Editing a minibinder against a DUF6896 protein

The target is a DUF6896 domain-containing protein from Sorangium cellulosum.

Target sequence: MTSVDALQILNQFASLQGHLVRKFLHLYDPKDRERFRDVPNGTLSVNGRTWSHQRHGAGVTFTDSNNTRVNAHVGMTEHPEGIDSGRILEYLESLDITTVSFDNRDYSATIHDINNLINDMTQRGLLRTVTTQGRFPHQMFKLTHVSNIQRDGGNIPVS

Starting binder: GLSPEQRENELEEFAEYGFIFSYIIRRIEKKAKAEGRTALTRAEVRALFREYADAFGLSDEDADDLLERFVYYVKNLAGDEVKALVDLNQ

Backbone model:
Amino acid sequence: MTSVDALQILNQFASLQGHLVRKFLHLYDPKDRERFRDVPNGTLSVNGRTWSHQRHGAGVTFTDSNNTRVNAHVGMTEHPEGIDSGRILEYLESLDITTVSFDNRDYSATIHDINNLINDMTQRGLLRTVTTQGRFPHQMFKLTHVSNIQRDGGNIPVS
Amino acid sequence: GLSPEQRENELEEFAEYGFIFSYIIRRIEKKAKAEGRTALTRAEVRALFREYADAFGLSDEDADDLLERFVYYVKNLAGDEVKALVDLNQ
Repeated sequence: MTSVDALQILNQFASLQGHLVRKFLHLYDPKDRERFRDVPNGTLSVNGRTWSHQRHGAGVTFTDSNNTRVNAHVGMTEHPEGIDSGRILEYLESLDITTVSFDNRDYSATIHDINNLINDMTQRGLLRTVTTQGRFPHQMFKLTHVSNIQRDGGNIPVS
Repeated sequence: GLSPEQRENELEEFAEYGFIFSYIIRRIEKKAKAEGRTALTRAEVRALFREYADAFGLSDEDADDLLERFVYYVKNLAGDEVKALVDLNQ
């Protein structure tokens, strides 16, 4: 049985989200509210792939030609690689991944089981909590050992 | 309706809900598609907010407040593609 490795897929997701958010925010200054409000739909290139972007209020959806989706919030300027259970679930679903594995256990692509995965990885010191802002706080997490996860030359943004 | 300035100010108030609302909208789309439907009822969306609250340690009162903010957002701020996903008359 071949399962998608949770640590690998979460590292890929966090890196991709970070690149997409940074490139999107380079197009628009969040402090320029008129330009930010009127961001047109468009495209940008990350990791050799073209991603369309569509903004809905403070949210933005990035979609590639295979319907891989990354849903981000533009307030993530402080933590572009910060991940959460909902965003992870949406990413896995867009890839038709129904199961990931960590420490010889399988986790289903459901919100409760992804929360269990996050808790287990955090107990192992692989994730740490990141502060979010707002009345309804979101549990966001960062991978604690990015170099171990990315292995060598790391991800080089396509420029 | 809202003036352009009033609309922009209200959209900024809803910025903190962006993570939650985008998640809920995706859940609505998935459930509707799986059932061969185009929209969910208000009661079904309430259930999604209750599930969200349970998964993230929020109270039922928080879930109901999020629902009321979401309903306002759908009625007043959302684009037509989101409005089509929720049947507020049910």

All structures and binding effects here are computed, not measured.

The first mutant is D54->K/F56->Q, on binder helix 2. D54 hydrogen-bonds to target H112, and F56 rests against target S85 and I111. Adding these edits should make binding weaker. The mutant cannot be placed reliably on the target, perhaps because a polar amide covers I111 poorly. The starting design remains the current lead.

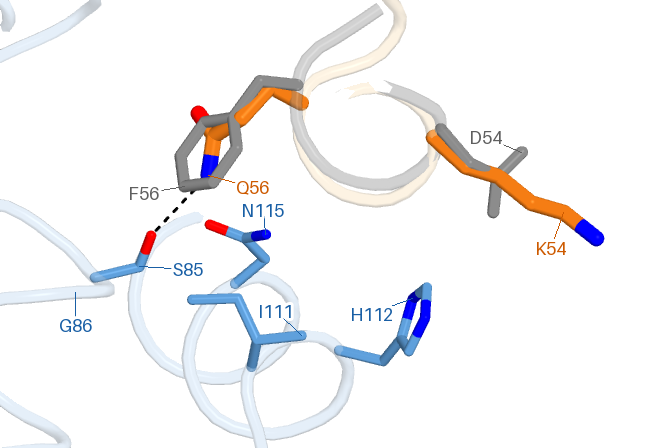
F56->Q/D54->K near target S85, I111 and H112, with old side chains gray, new ones orange and target residues blue. The close-ups each come from a single predicted structure, whose polar contacts are dashed; the text follows the consensus of the predictions, so the two can differ.

Consider R26->E/A55->G. Binder R26, on helix 1, lies against target E90 and the like-charged R69. Binder A55 touches target I111 and H112, and its backbone hydrogen-bonds to target N115. Predicted affinity is sharply lowered, and no dependable complex emerges. Glutamate may repel E90, while glycine may loosen helix 2.

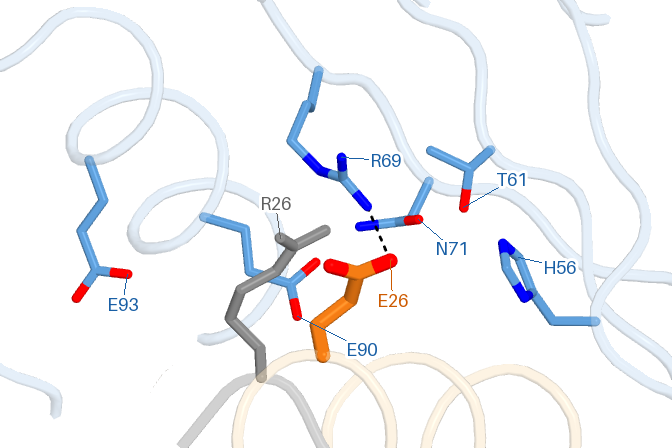
R26->E beside target R69, N71 and E90.

Next is A15->K/F19->P/Y23->F, along helix 1. The A15 backbone hydrogen-bonds to target H73, F19 contacts target H73, M76, R87 and H138, and Y23 covers target G86 and I111. Carrying these edits, the binder is expected to attach more firmly, and it becomes the current lead. K15 reaches target V74, and F23 adds target L89. P19 gives up M76 but retains both histidines and a backbone hydrogen bond to R87. Removing the tyrosine hydroxyl may suit the nonpolar L89 patch, though no edit can be credited separately.

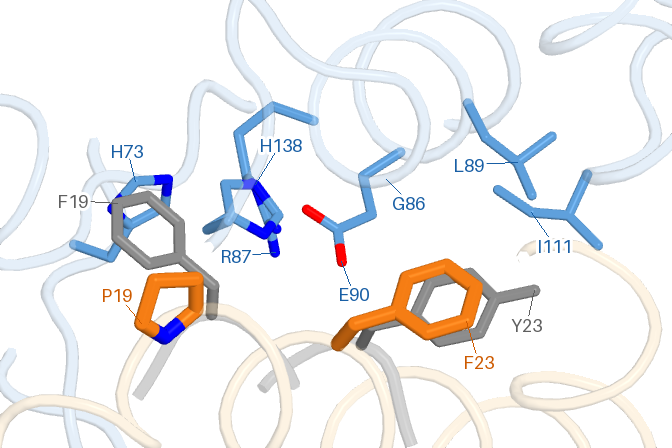
F19->P/Y23->F among target H73, R87, L89 and H138.

In L11->D/P19->T, the old leucine leans on target R37 and the proline on target H73 and H138. Taken together, the edits appear to disfavor modelled binding and are dropped. Yet D11 forms a salt bridge with R37, T19 hydrogen-bonds to both histidines, and binder F14 meets target A58. These contacts do not explain the decline; possibly the new polar groups cost too much to strip of water.

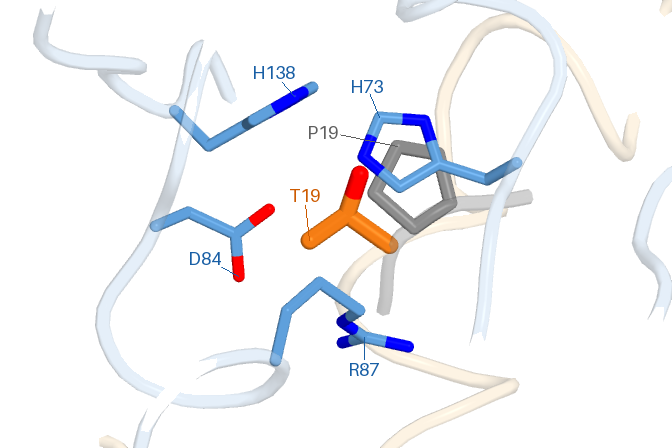
P19->T beside target H73, R87 and H138.

K15->A/E16->P/F23->Y/R27->Q also lies on helix 1. K15 touches target V74, E16 contacts target G134 and the R135 backbone, F23 covers target G86, L89 and I111, and R27 pairs with target E93. Checked in silico, this looks like a large downgrade, with no trustworthy binding geometry. Losing the E93 salt bridge is one plausible cause among several.

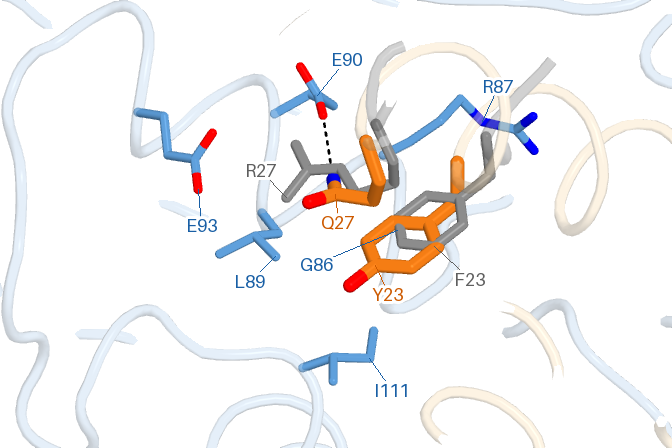
F23->Y/R27->Q near target G86, L89 and E93.

P19->D/A55->E puts acids where the binder meets target H73 and H138, and target I111 and H112, respectively. Adding the pair is predicted to make binding much weaker. The mutant's placement is uncertain. Both original side chains are compact and uncharged, so these sites may be poor places to bury a carboxylate.

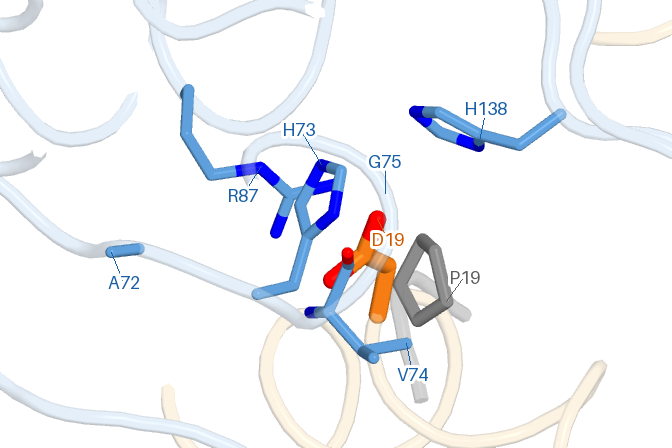
P19->D, overlaid on the earlier design's pose, near target H73, R87 and H138.

Consider K15->A/P19->I/F23->Y, which replaces the residues against target V74, the H73/H138 pair and the G86/L89/I111 patch. Relative to the current lead, computed affinity is greatly lowered. A15 only grazes the target, I19 lacks the backbone bond to target R87, and Y23 keeps just G86. Binder E8 gains a salt bridge to target R33 and binder Y52 a hydrogen bond to H138, but these apparently cannot offset a looser fit along the middle of helix 1.

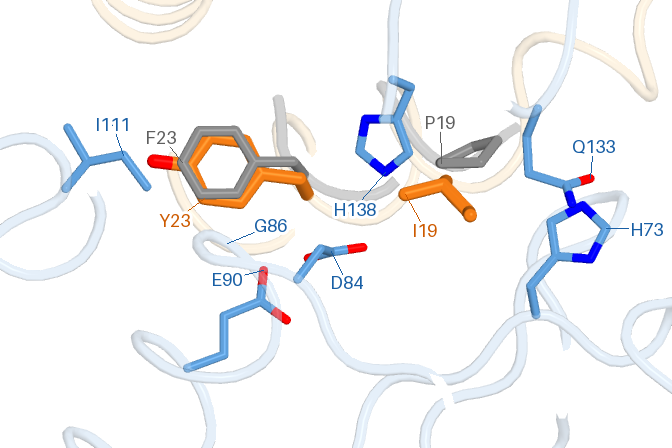
P19->I/F23->Y near target H73, G86, I111 and H138.

E51->D/V82->D sits at the rim. E51, on helix 2, skims target I111 and H112, while V82, on helix 4, just reaches target G57. Carrying both edits, the binder is expected to attach more firmly, and this mutant becomes the current lead. D51 remains marginal, and D82 only brushes target H56 and G57, so the contacts leave the gain unexplained.

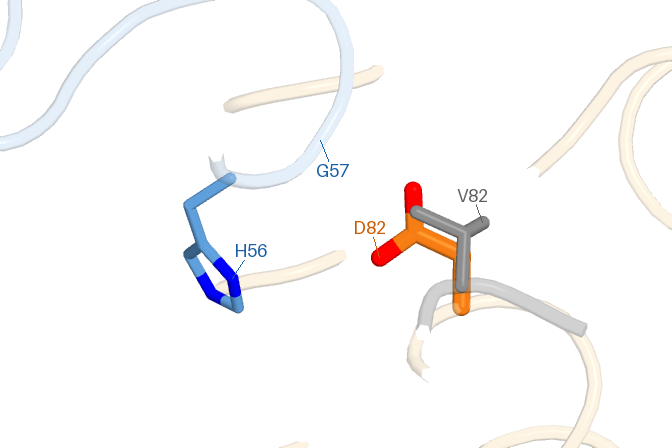
V82->D beside target H56 and G57.

Next comes E16->P/D51->Y/F56->M/E81->D. In the current lead, E16 has no lasting target contact, D51 skims target I111 and H112, F56 rests on target I111 and N115, and E81 grazes target H56. Taken as a set, the edits appear to favor predicted binding, and all are carried forward. Y51 now lies against I111 and H112, M56 meets target P137, and neither P16 nor D81 holds a contact. Binder Y52 picks up I111 as binder F23 leaves it. Binder R26 trades hydrogen bonds to target T61 and N71 for a salt bridge with target E90, although it nears the positive target R87. Better nonpolar coverage by helix 2 may account for the gain, but no edit is isolated.

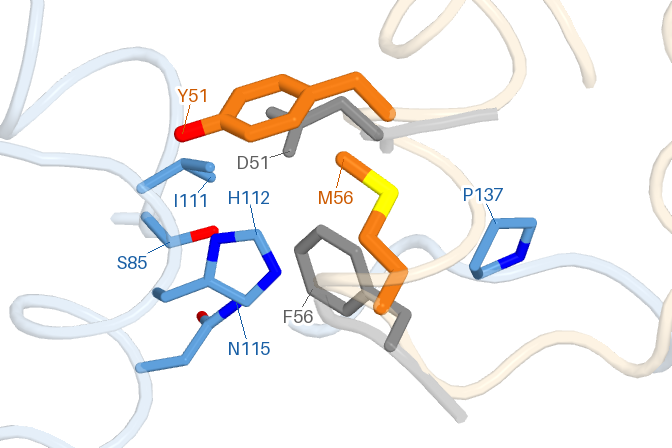
F56->M/D51->Y near target I111, H112 and P137.

P19->F/F23->Y/Y51->E/M56->Q spans helices 1 and 2. P19 sits against target H73 and H138, F23 against target G86, L89 and E90, Y51 against target I111 and H112, and M56 against target P137. Checked in silico, it looks like a major downgrade. F19 and Y23 make broad contact, but E51 loses H112 and Q56 leaves P137 to hydrogen-bond with target S85. Binder S22 also loses its bond to target R87. Despite new contacts elsewhere, making helix 2 more polar probably sacrifices useful packing.

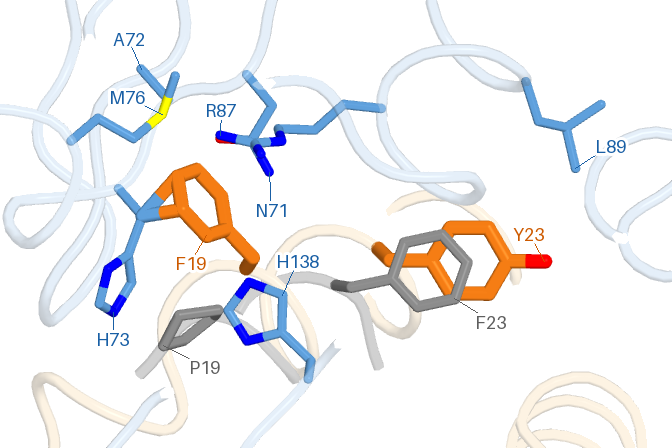
P19->F/F23->Y among target H73, M76, R87 and L89.

In P19->D/M56->F/L66->V, the outgoing proline touches target H73 and H138, the methionine target P137, and the helix 3 leucine target F136 and P137. Adding these edits should weaken modelled binding. D19 forms salt bridges with target R87 and R135, and F56 touches target I111 and P137, but the shorter V66 reaches only F136. Binder K15, S22 and F23 lose their contacts with target V74, R87 and L89, respectively. The new charge pairs may come at the expense of how helix 1 sits.

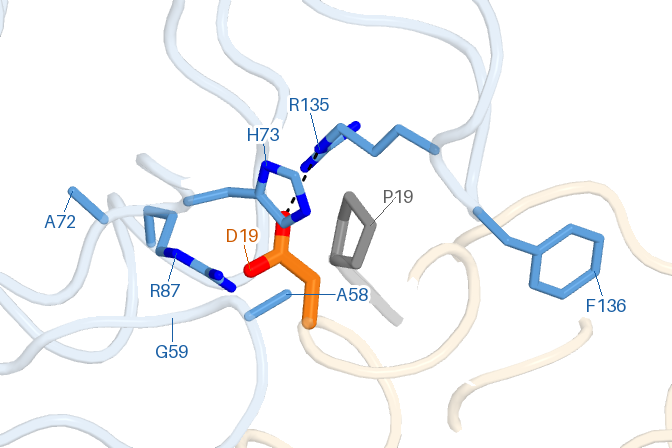
P19->D near target H73, R87 and R135.

Consider R26->Q/E29->L/Y52->M/A55->S. R26 lies along target H56 and N71 and pairs with target E90, while E29 grazes H56. Y52 and A55 both touch target I111, with A55 also meeting target H112 and N115. Predicted affinity falls far below that of the current lead, and no reliable complex forms. Glutamine cannot keep the salt bridge, and serine may bring an unwelcome hydroxyl close to I111.

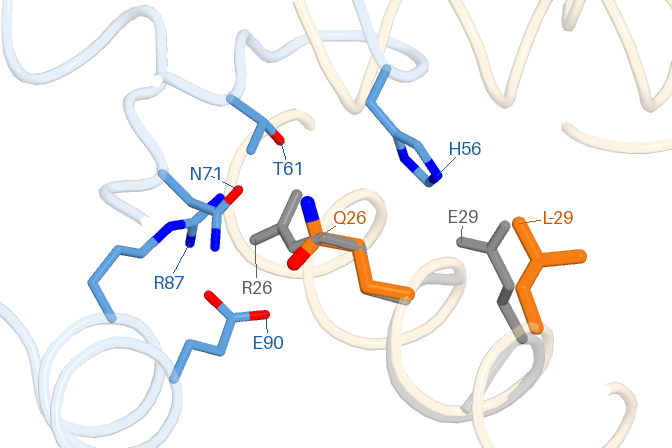
R26->Q/E29->L, overlaid on the earlier design's pose, near target H56, N71 and E90.

L11->K/R27->Q/R69->M/D82->V is spread across the binder. L11 leans on target R37, R27 pairs with target E93, binder R69 sits near the like-charged target R135, and D82 now hydrogen-bonds to the target G57 backbone. Carrying these edits, the binder is expected to attach far less firmly, and its position is unresolved. Lysine beside R37 and the loss of the E93 and G57 bonds could outweigh any relief of repulsion near R135.

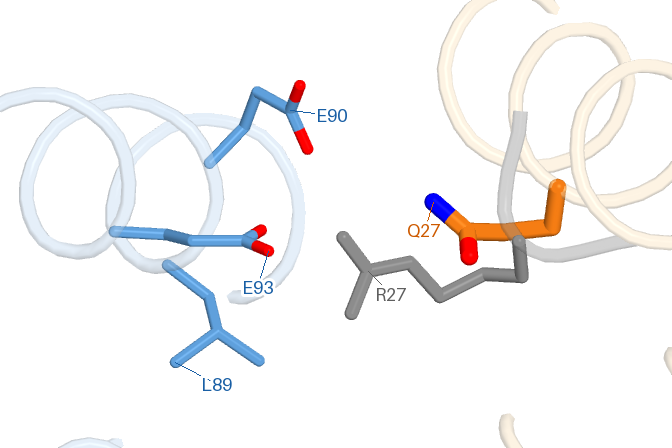
R27->Q near target L89, E90 and E93.

In I25->S/R27->Y/E29->N/D82->T, the old I25 presses on target H56, which E29 only brushes, while R27 and D82 bond to target E93 and G57. Taken together, the edits appear to strongly disfavor computed binding. No convincing complex is available to inspect, but less cover for H56 and the missing charge opposite E93 are both candidate causes.

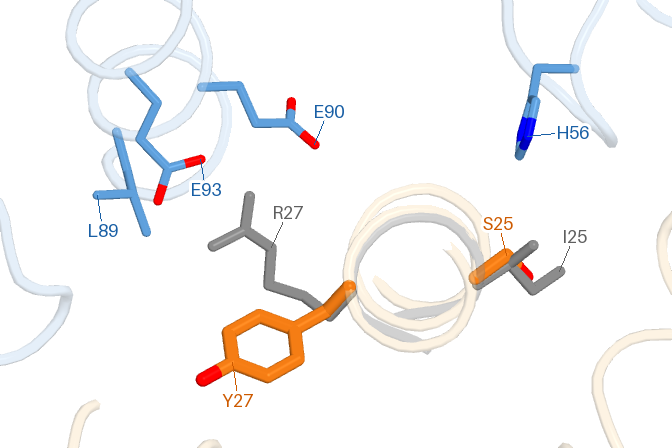
R27->Y/I25->S, overlaid on the earlier design's pose, near target H56 and E93.

E8->T/F23->V/R26->K/R69->H falls mostly on helix 1. E8 forms salt bridges with target R35 and R37, F23 covers target G86, L89 and E90, R26 pairs with E90, and binder R69 lies near target R135. Checked in silico, this looks like a steep downgrade, without a dependable placement. Threonine removes a complementary charge, valine probably cannot fill the ring's space, and lysine may not reproduce arginine's broad contact.

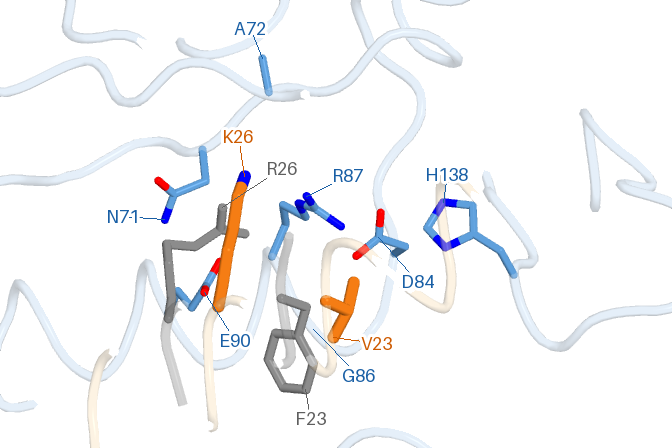
R26->K/F23->V, overlaid on the earlier design's pose, near target N71, G86 and E90.

The best design overall is the lead produced by E16->P/D51->Y/F56->M/E81->D, and it is predicted to bind far better than the start. Relative to the starting binder, it carries A15->K/E16->P/F19->P/Y23->F/E51->Y/F56->M/E81->D/V82->D.

Final binder: GLSPEQRENELEEFKPYGPIFSFIIRRIEKKAKAEGRTALTRAEVRALFRYYADAMGLSDEDADDLLERFVYYVKNLAGDDDKALVDLNQ

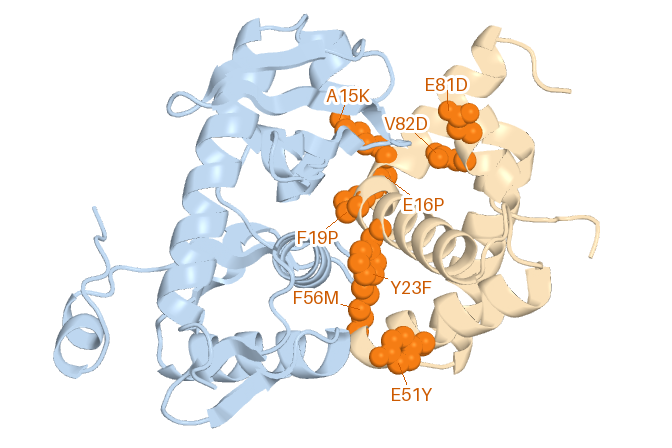
The final complex, with the target pale blue, the binder pale orange and side chains that differ from the start as orange spheres.

For this target, the predictions favor a largely nonpolar center bordered by complementary charges. On binder helix 1, that means compact P19 against target H73 and H138, S22 bonded to target R87, and F23 over target G86 and L89. On helix 2, they favor aromatic Y51 and Y52 and small A55 around target I111 and H112. Binder M56 and L66 supply nonpolar cover for the target F136/P137 loop.

At the edges, the favored design has acidic E8 facing target R35 and R37, basic R26 facing target E90, and basic R27 and K30 facing target E93. Binder K15 rests on target V74, and binder D82 bonds to the target G57 backbone.

The predictions disfavor mutants that replace binder P19, F23 or A55, put glutamine at 56, or give up arginine at 26 or 27. Extra hydrogen bonds and salt bridges at position 19 bring no predicted gain in the combinations tried. Every mutant combines edits, so these preferences are inferences from recurring patterns.